# A two-helix minibinder against a Streptomyces transcriptional regulator

The target, a helix-turn-helix transcriptional regulator from Streptomyces, possibly one domain of the protein: MTQQDDGRELLARRILTYMEQRLSDPGLGPDRIAAAHHISRRFLYKLLAERGYTVSGWLRERRLAECLRDLADPSLAHMPVATVGSRWGFPDPAHFSHAFKSAYGMSPSEARGAGRTALGA

The 65-residue starting binder: SEEALQRWVKEYRKAVKKYKKLLRESSDKKEKRRIREERVKELLKQLKELDKILAEMREEDARSA

Folding the sequences together gives this model.
């Protein structure tokens, strides 16, 4: 039991690291992740669900967080909101704005303004 | 460690619920701006913590390989 749990923890860690390195790749999904780690999609879903997340939910949360980091970065103040979204796997600007506001309760433009004040203060 | 990540995710989602409620309940534009500023500041701090957790996991993964 303990050795099997250690093996599952190691595999989950490898999968999370793999996803982190590829957040900006819109083609990343369960099929490619499962294939890269030589496991079934069913086992992948079970492994992550036991830990409180899904592939798609994790990727969405992580991608939106990286968008916020870019929006708040003063060196990227010139970058259009839509470009920030597309960098992190949201090619449709309307979908990006909706997803971002759903996650954070504020628009990307509002987050940029808030980030400028938070970092400047 | 993965345990640290799971704790981080719980705190992240707790903060999401807290700040969405605060923004929903506020009717004042000045208060909403303050709440958004506070959330962004907290979120950036949370992301720095996440970077550290993920870096540690990459190091652990490399040692186990």

The site is mostly helical. Binder helix 1 runs past target Arg51, Trp58, Glu61 and Tyr104. Helix 2 crosses a nonpolar patch around target Leu68, Met106 and Ala114, passes Arg69 and Arg62, and ends beside Arg13, Arg14 and Thr17.

All structures and binding changes here are computed predictions, not laboratory measurements. Each round mutates the parent, the best design so far, and mutations always name binder residues.

## Round 1: Glu60Gly

Glu60, late in helix 2, forms a salt bridge with target Arg13. Carrying Glu60Gly, the predicted complex appears about as stable as the parent's, and the parent stays. Glycine only grazes the arginine. The bridge seems dispensable, perhaps because water competes well for exposed charges.

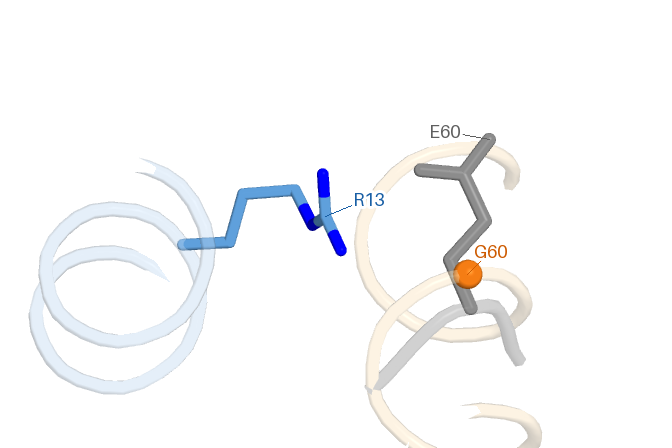
Glu60Gly beside target Arg13, with the old side chain gray, the new residue orange and the target blue. Throughout, dashed lines are the polar contacts of just the one model drawn; the discussion ignores those that don't recur across predictions.

## Round 2: Lys41Phe, Asp51Gln

In helix 2, Lys41 brushes target Ala118, while Asp51 pairs with target Arg69 near the like-charged Glu66. Together the mutations are predicted to destabilize the complex severely and are dropped. The variant cannot be placed reliably, so its contacts are unknown. Losing the charge pair or exposing an aromatic ring could each contribute.

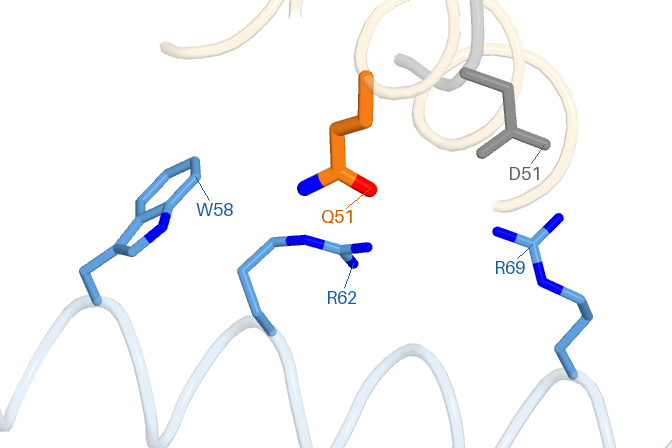
Asp51Gln, overlaid on the parent's pose, with target Trp58, Arg62 and Arg69.

## Round 3: Leu50Glu, Asp61Glu, Ser64Asp, Ala65Glu

Along helix 2, Leu50 rests against target Arg62, Asp61 pairs with target Arg14, and Ser64 meets target Leu10 and hydrogen-bonds to Arg13. The terminal Ala65 skims target Arg14.

This set is a large predicted loss for binding and is discarded. Glu50 and Asp64 form salt bridges with target Arg62 and Arg13, but binder Glu61 loses the bridge to Arg14 and Glu65 remains marginal. The new pairs may not repay the crowding of acids and the loss of leucine's nonpolar surface.

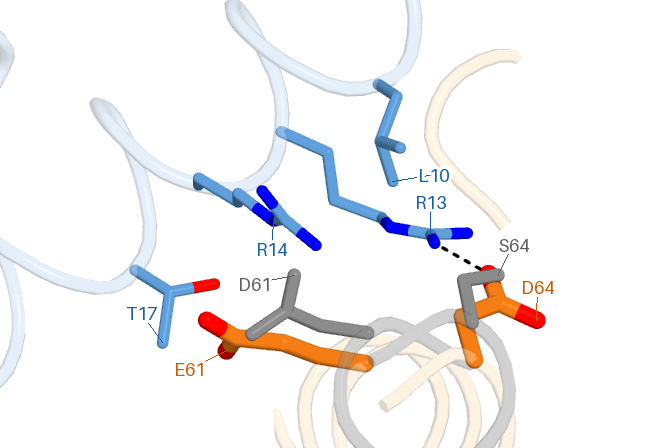
Asp61Glu and Ser64Asp with target Leu10, Arg13, Arg14 and Thr17.

## Round 4: Val16Phe, Lys20Ile, Asp61Gln, Ser64Glu

In helix 1, Val16 lightly contacts target Ala103 and Lys20 hydrogen-bonds to the backbone of target Ser102. Asp61 and Ser64 engage target Arg14 and Arg13.

With these mutations, the modelled complex appears less stable, so the parent stands. Phe16 lies against target Ala103 and Tyr104, Gln61 bonds to target Thr17, and Glu64 pairs with target Arg13. However, Ile20 loses the backbone bond, binder Tyr12 leaves target Tyr104, and binder Arg13 loses its bridge to target Glu61. The bulky phenylalanine may disturb helix 1, though its effect is not isolated.

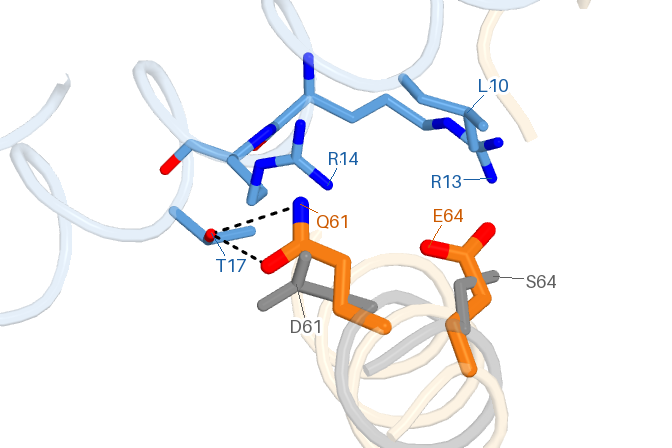
Asp61Gln and Ser64Glu near target Leu10, Arg13, Arg14 and Thr17.

## Round 5: Gln6Ala, Leu54Ile

Gln6 in helix 1 grazes target Arg51, and Leu54 in helix 2 leans on target Glu20. The pair leaves predicted stability essentially unchanged and is not kept. Ala6 skims target Tyr53 and Ile54 preserves the leucine's contact, consistent with trading one marginal residue and one nonpolar residue for equivalents.

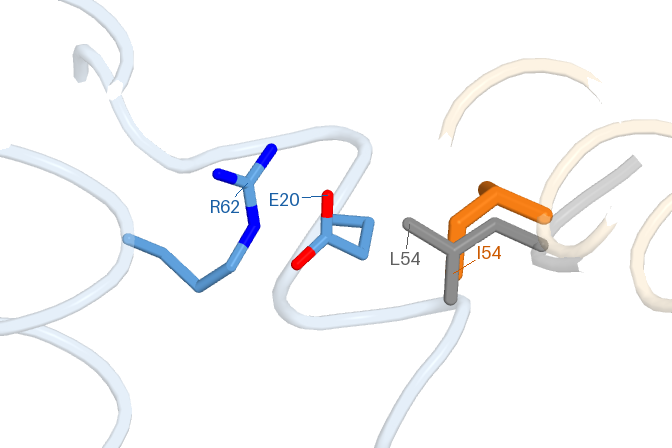
Leu54Ile with target Glu20 and Arg62.

## Round 6: Lys20Leu, Asp61Asn

Lys20 bonds to the backbone of target Ser102, and Asp61 pairs with target Arg14. The double mutation is a predicted gain for binding and becomes the parent.

Leu20 settles against target Tyr104. Asn61 hydrogen-bonds to target Arg13 and Thr17 while staying against Arg14. An amide can both donate and accept hydrogen bonds, which may suit this polar corner, but the added nonpolar contact could equally explain the gain.

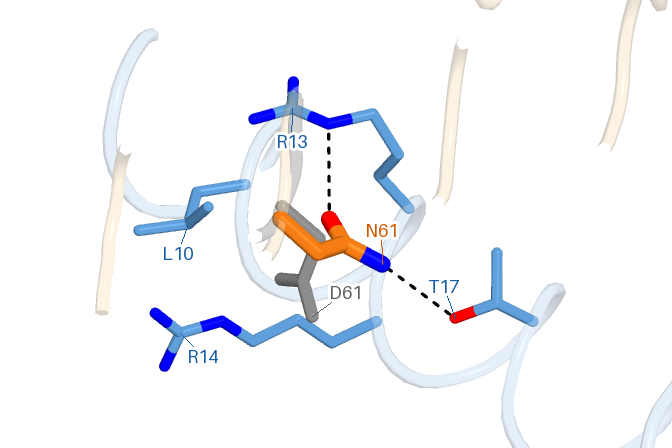
Asp61Asn among target Leu10, Arg13, Arg14 and Thr17.

## Round 7: Glu2Thr, Gln6Glu, Val9Phe, Leu20Lys

All these positions lie in helix 1. Glu2 pairs with target Arg51 but sits near the like-charged Glu9. Gln6 brushes target Arg51 and Tyr53, Val9 touches that tyrosine, and Leu20 meets target Tyr104.

Carrying the set, the complex is predicted to be more stable, making this the new parent. Thr2 hydrogen-bonds to target Glu9 and nestles against Ala12, Arg13 and Leu16. Glu6 lies along target Arg51 and Tyr53, with a backbone hydrogen bond to the latter. Phe9 reaches target Tyr53, Trp58, Glu61 and Arg62, and the restored Lys20 regains target Ser102. Relieved repulsion and a better-filled aromatic surface are plausible, inseparable causes.

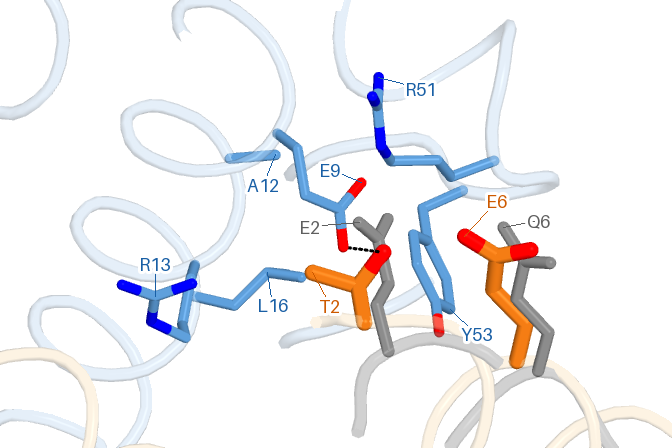
Glu2Thr and Gln6Glu with target Glu9, Ala12, Arg13, Leu16, Arg51 and Tyr53.

## Round 8: Ser64Asp

Ser64, at the tip of helix 2, hydrogen-bonds to target Arg13 and makes a backbone bond with Arg14. Ser64Asp has no appreciable predicted effect on the complex, and serine stays. Aspartate keeps the backbone bond, touches target Leu10 and forms a salt bridge with Arg13. At an exposed helix end, that bridge is probably worth little more than the bond it replaces.

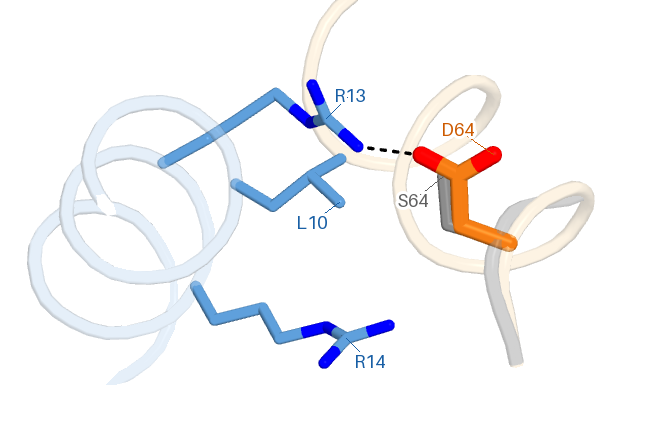
Ser64Asp beside target Leu10, Arg13 and Arg14.

## Round 9: Arg13Thr, Glu37Tyr

Binder Arg13, in helix 1, pairs with target Glu61 and bonds to the backbone of Gly52. Glu37, in helix 2, rests on target Ala114 and Thr117.

The combination is a predicted loss for binding and is set aside. Thr13 makes no lasting contact, Tyr37 shifts to target Thr117 and Ala118, and Phe9 loses target Arg62. Threonine may be too short for its place, although the tyrosine could also be responsible.

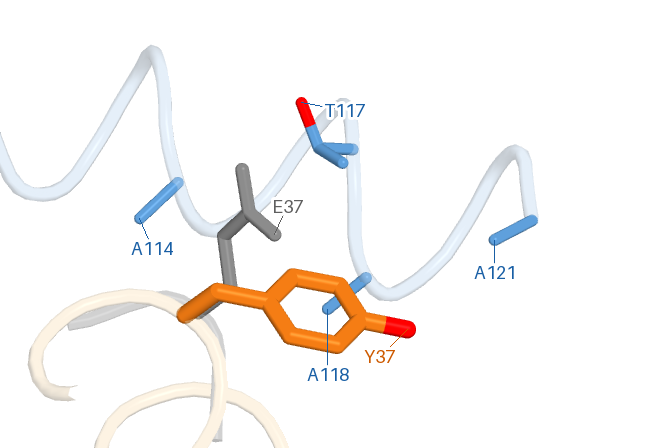
Glu37Tyr with target Ala114, Thr117, Ala118 and Ala121.

## Round 10: Glu6Asp, Phe9Leu, Lys20Ala, Arg58Val

Glu6 lies along target Arg51 and Tyr53, Phe9 spans target Tyr53, Trp58, Glu61 and Arg62, and Lys20 bonds to target Ser102. Arg58, in helix 2, touches target Thr17.

With these smaller residues, the modelled complex appears less stable, and the parent is retained. Asp6 hydrogen-bonds to target Tyr53 and Val58 keeps target Thr17. Leu9 holds only the target's aromatic pair, Ala20 falls out of contact, and Thr2 loses part of its hold. Reduced coverage by helix 1 is a likely cause.

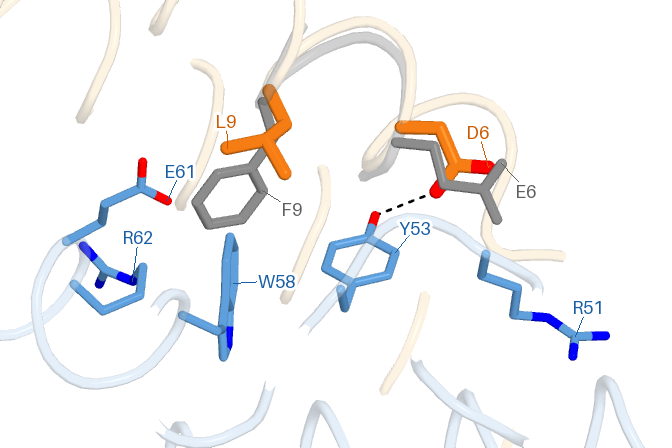
Phe9Leu and Glu6Asp with target Arg51, Tyr53, Trp58, Glu61 and Arg62.

## Round 11: Arg39Met

Arg39, in helix 2, lies against target Met106. Arg39Met is predicted to stabilize the complex and is carried forward.

Methionine contacts both target Met106 and Tyr104. Nearby, Val16 now meets that tyrosine, and Arg36 forms a salt bridge with target Glu110. This lone mutation earns the credit, probably because a flexible, uncharged chain suits the nonpolar surface better than arginine, whose charge is costly to shield from water.

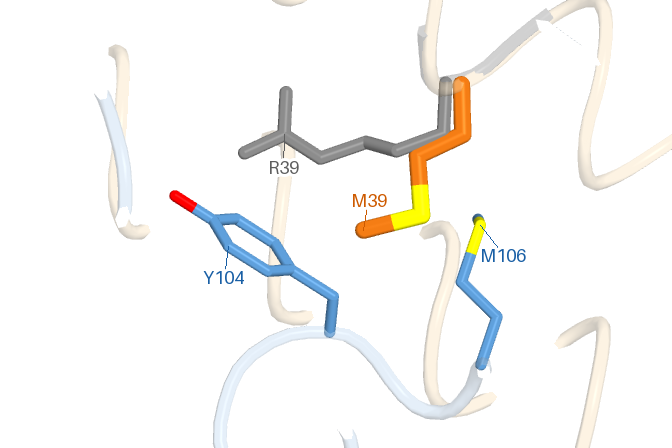
Arg39Met against target Tyr104 and Met106.

## Round 12: Arg13Glu, Glu60Gln

Binder Arg13 pairs with target Glu61, and binder Glu60 with target Arg13. Changing both is binding-neutral in the prediction, so the parent stays. Glu13 now sits near the like-charged target Glu61, while Gln60 keeps contact with target Arg13 through a backbone hydrogen bond. The contacts do not explain why repulsion is tolerated, but neither bridge seems essential.

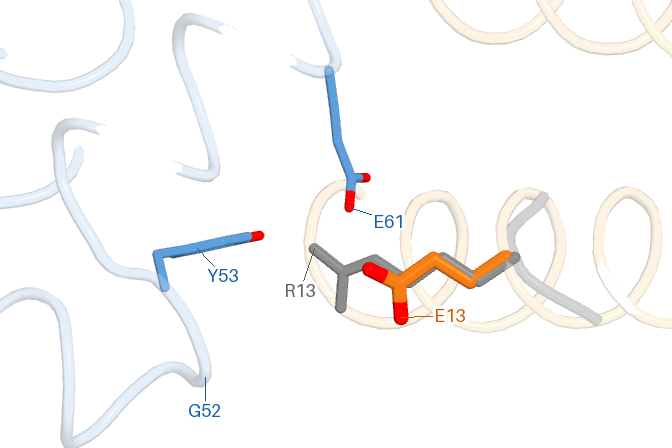
Arg13Glu with target Gly52, Tyr53 and Glu61.

## Round 13: Lys41Tyr, Leu47Gln, Leu50Asp, Asp51Tyr

In the middle of helix 2, Lys41 grazes target Ala118, Leu47 and Leu50 cover target Ala65 and Arg62, and Asp51 pairs with target Arg69.

Carrying these mutations, the predicted complex appears less stable, and none is adopted. Tyr41 remains peripheral, Gln47 bonds to the backbone of target Ala65, Asp50 pairs with target Arg62, and Tyr51 bonds to target Glu66 and Arg69. These polar links may not compensate for the missing leucines and aspartate. The pattern echoes rounds 2 and 3, again without isolating a cause.

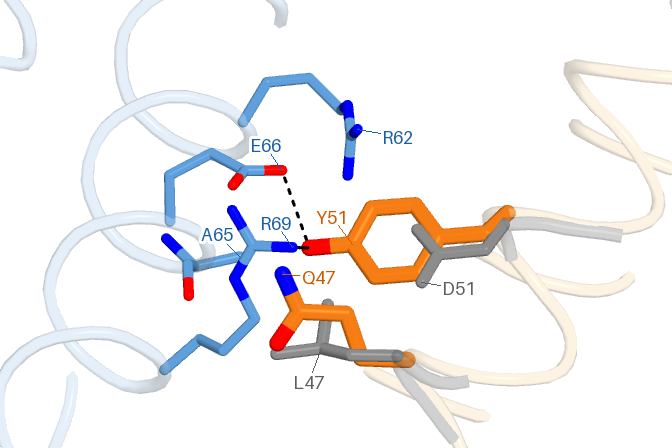
Leu47Gln and Asp51Tyr with target Arg62, Ala65, Glu66 and Arg69.

## Round 14: Glu6Asp, Arg13Met

Glu6 contacts target Arg51 and Tyr53, and binder Arg13 pairs with target Glu61. The mutations leave the modelled complex about as stable as before and are not retained. Asp6 forms a salt bridge with target Arg51 and a hydrogen bond with Tyr53, while Met13 still lies against target Glu61. Taken with rounds 9 and 12, this suggests that reach matters more than charge at position 13.

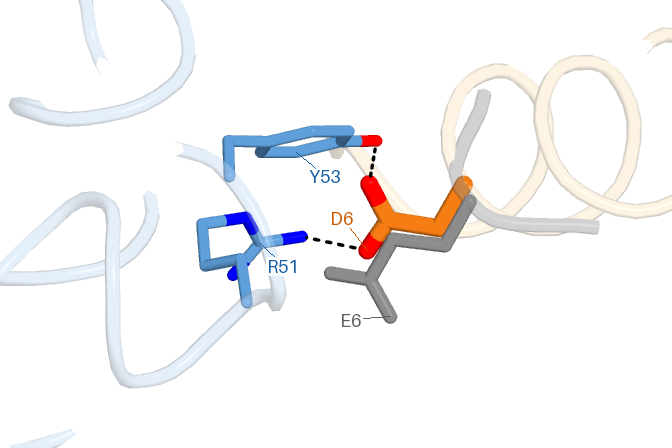
Glu6Asp beside target Arg51 and Tyr53.

## Round 15: Leu47Ile, Lys48Arg

In helix 2, Leu47 covers target Ala65 and Lys48 just reaches target Arg69. The pair is predicted to be binding-neutral, and the parent continues. Ile47 keeps the alanine contact, while Arg48 has no persistent partner. Either nonpolar isomer seems to serve at 47, and 48 probably contributes little.

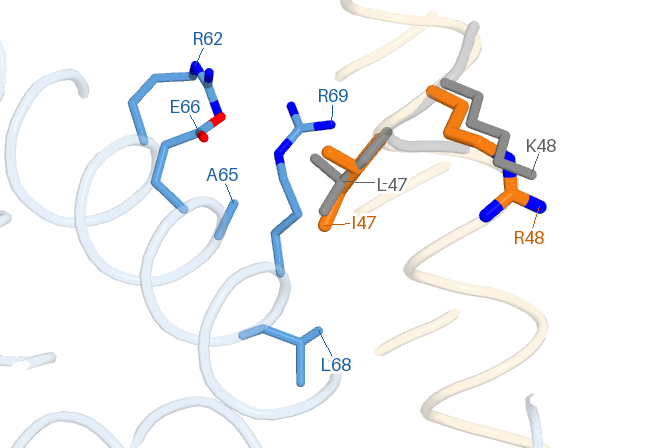
Leu47Ile and Lys48Arg with target Arg62, Ala65, Glu66, Leu68 and Arg69.

## Round 16: Leu54Ile

Leu54 leans on target Glu20. Carrying Leu54Ile alone, the computed complex appears as stable as the parent's, and leucine stays. Isoleucine makes the same contact, as in round 5, suggesting that the position is indifferent to where the side chain branches.

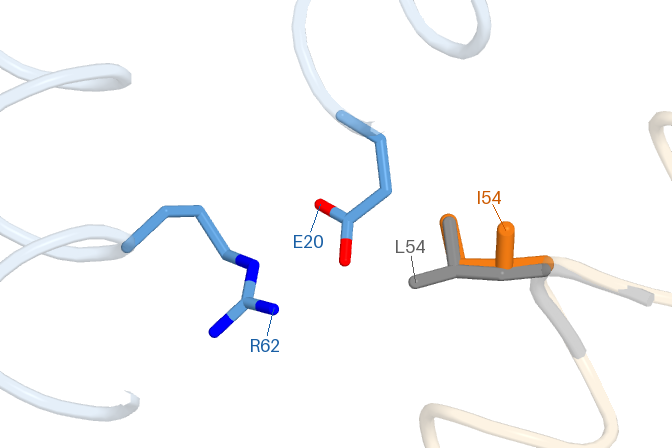
Leu54Ile beside target Glu20 and Arg62.

## Round 17: Val40Asn, Leu54Arg

In helix 2, Val40 sits against target Met106 and Ala114, and Leu54 against target Glu20. Together the mutations are predicted to destabilize the complex and are dropped.

Asn40 bonds to the backbone of target Ala111 but leaves Met106. Arg54 pairs with target Glu20 and Glu66, yet also approaches the like-charged Arg62 and Arg69. Far away, Thr2 loses its bonds to target Glu9. A polar group in the nonpolar patch, or repulsion offsetting the new bridges, could account for the loss.

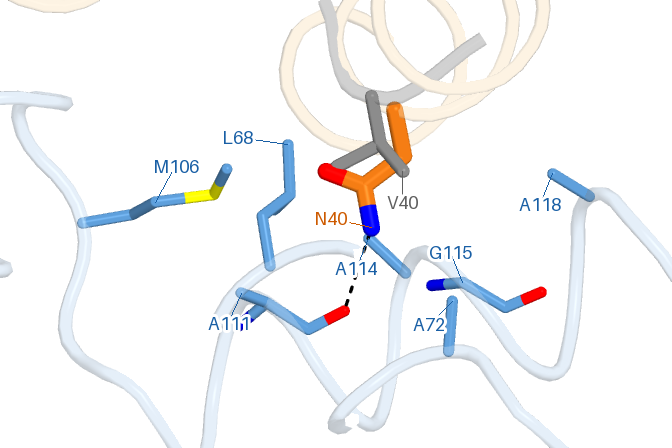
Val40Asn with target Leu68, Ala72, Met106, Ala111, Ala114, Gly115 and Ala118.

## Round 18: Glu37Arg, Asn61Glu

Glu37 rests on target Ala114 and Thr117, and Asn61 hydrogen-bonds to target Arg13 and Thr17. The pair is binding-neutral in the prediction and is not kept. Arg37 retains only target Thr117, while binder Glu61 forms salt bridges with target Arg13 and Arg14. Charge pairs seem able to replace hydrogen bonds here, so the same glutamate need not have caused the loss in round 3.

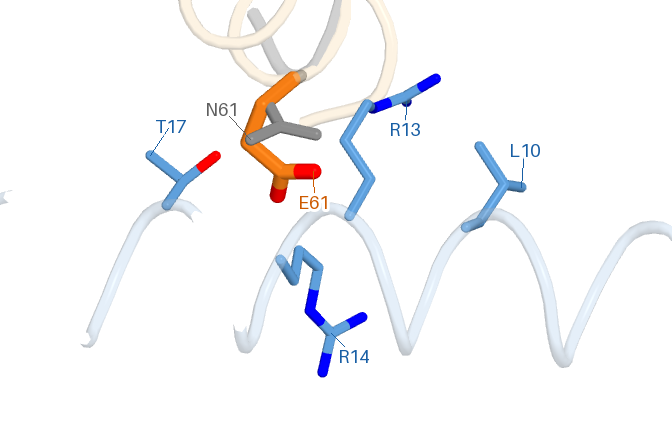
Asn61Glu with target Leu10, Arg13, Arg14 and Thr17.

## The final design and what the target favors

The best design comes from round 11: STEALERWFKEYRKAVKKYKKLLRESSDKKEKRRIREEMVKELLKQLKELDKILAEMREENARSA

It carries Glu2Thr, Gln6Glu, Val9Phe, Arg39Met and Asp61Asn. It is predicted to bind far better than the starting design, with a confidently modelled interface.

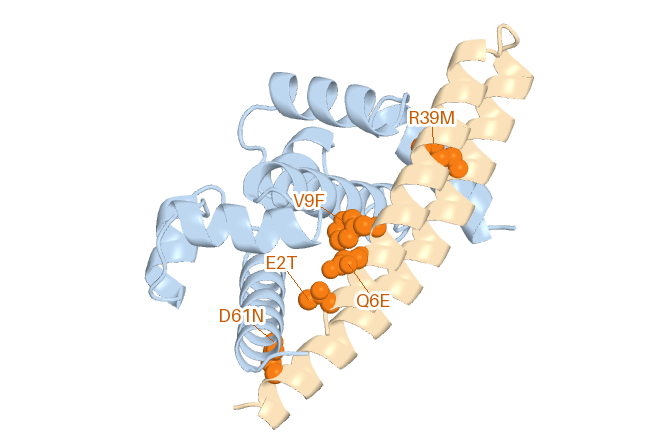
The final complex, with the target pale blue, the binder pale orange and side chains that differ from the start as orange spheres.

In helix 1, the predictions favor a small, neutral hydrogen-bonding residue at 2 beside target Glu9, an acid at 6 near target Arg51 and Tyr53, and an aromatic ring at 9 against target Tyr53 and Trp58, though these arrived together. Position 13 accepts long side chains of varied charge, and lysine and leucine at 20 both occur in improved designs.

In helix 2, the clearest preference is methionine over arginine at 39, against target Tyr104 and Met106. The predictions also favor keeping the nonpolar stripe of Val40, Leu43, Leu44, Leu47, Leu50 and Leu54, along with Asp51 opposite target Arg69. Isoleucine serves at 47 and 54. Near target Arg13 and Arg14, position 61 accommodates asparagine or glutamate, while 60 and 64 are permissive.

The changes to avoid, all inferred from combined mutations, are polar or charged residues in the nonpolar stripe, replacing Asp51 alongside an aromatic at 41, shrinking several helix 1 contacts at once, and crowding helix 2 with acids. On this charge-rich target, an extra salt bridge does not by itself promise better predicted binding.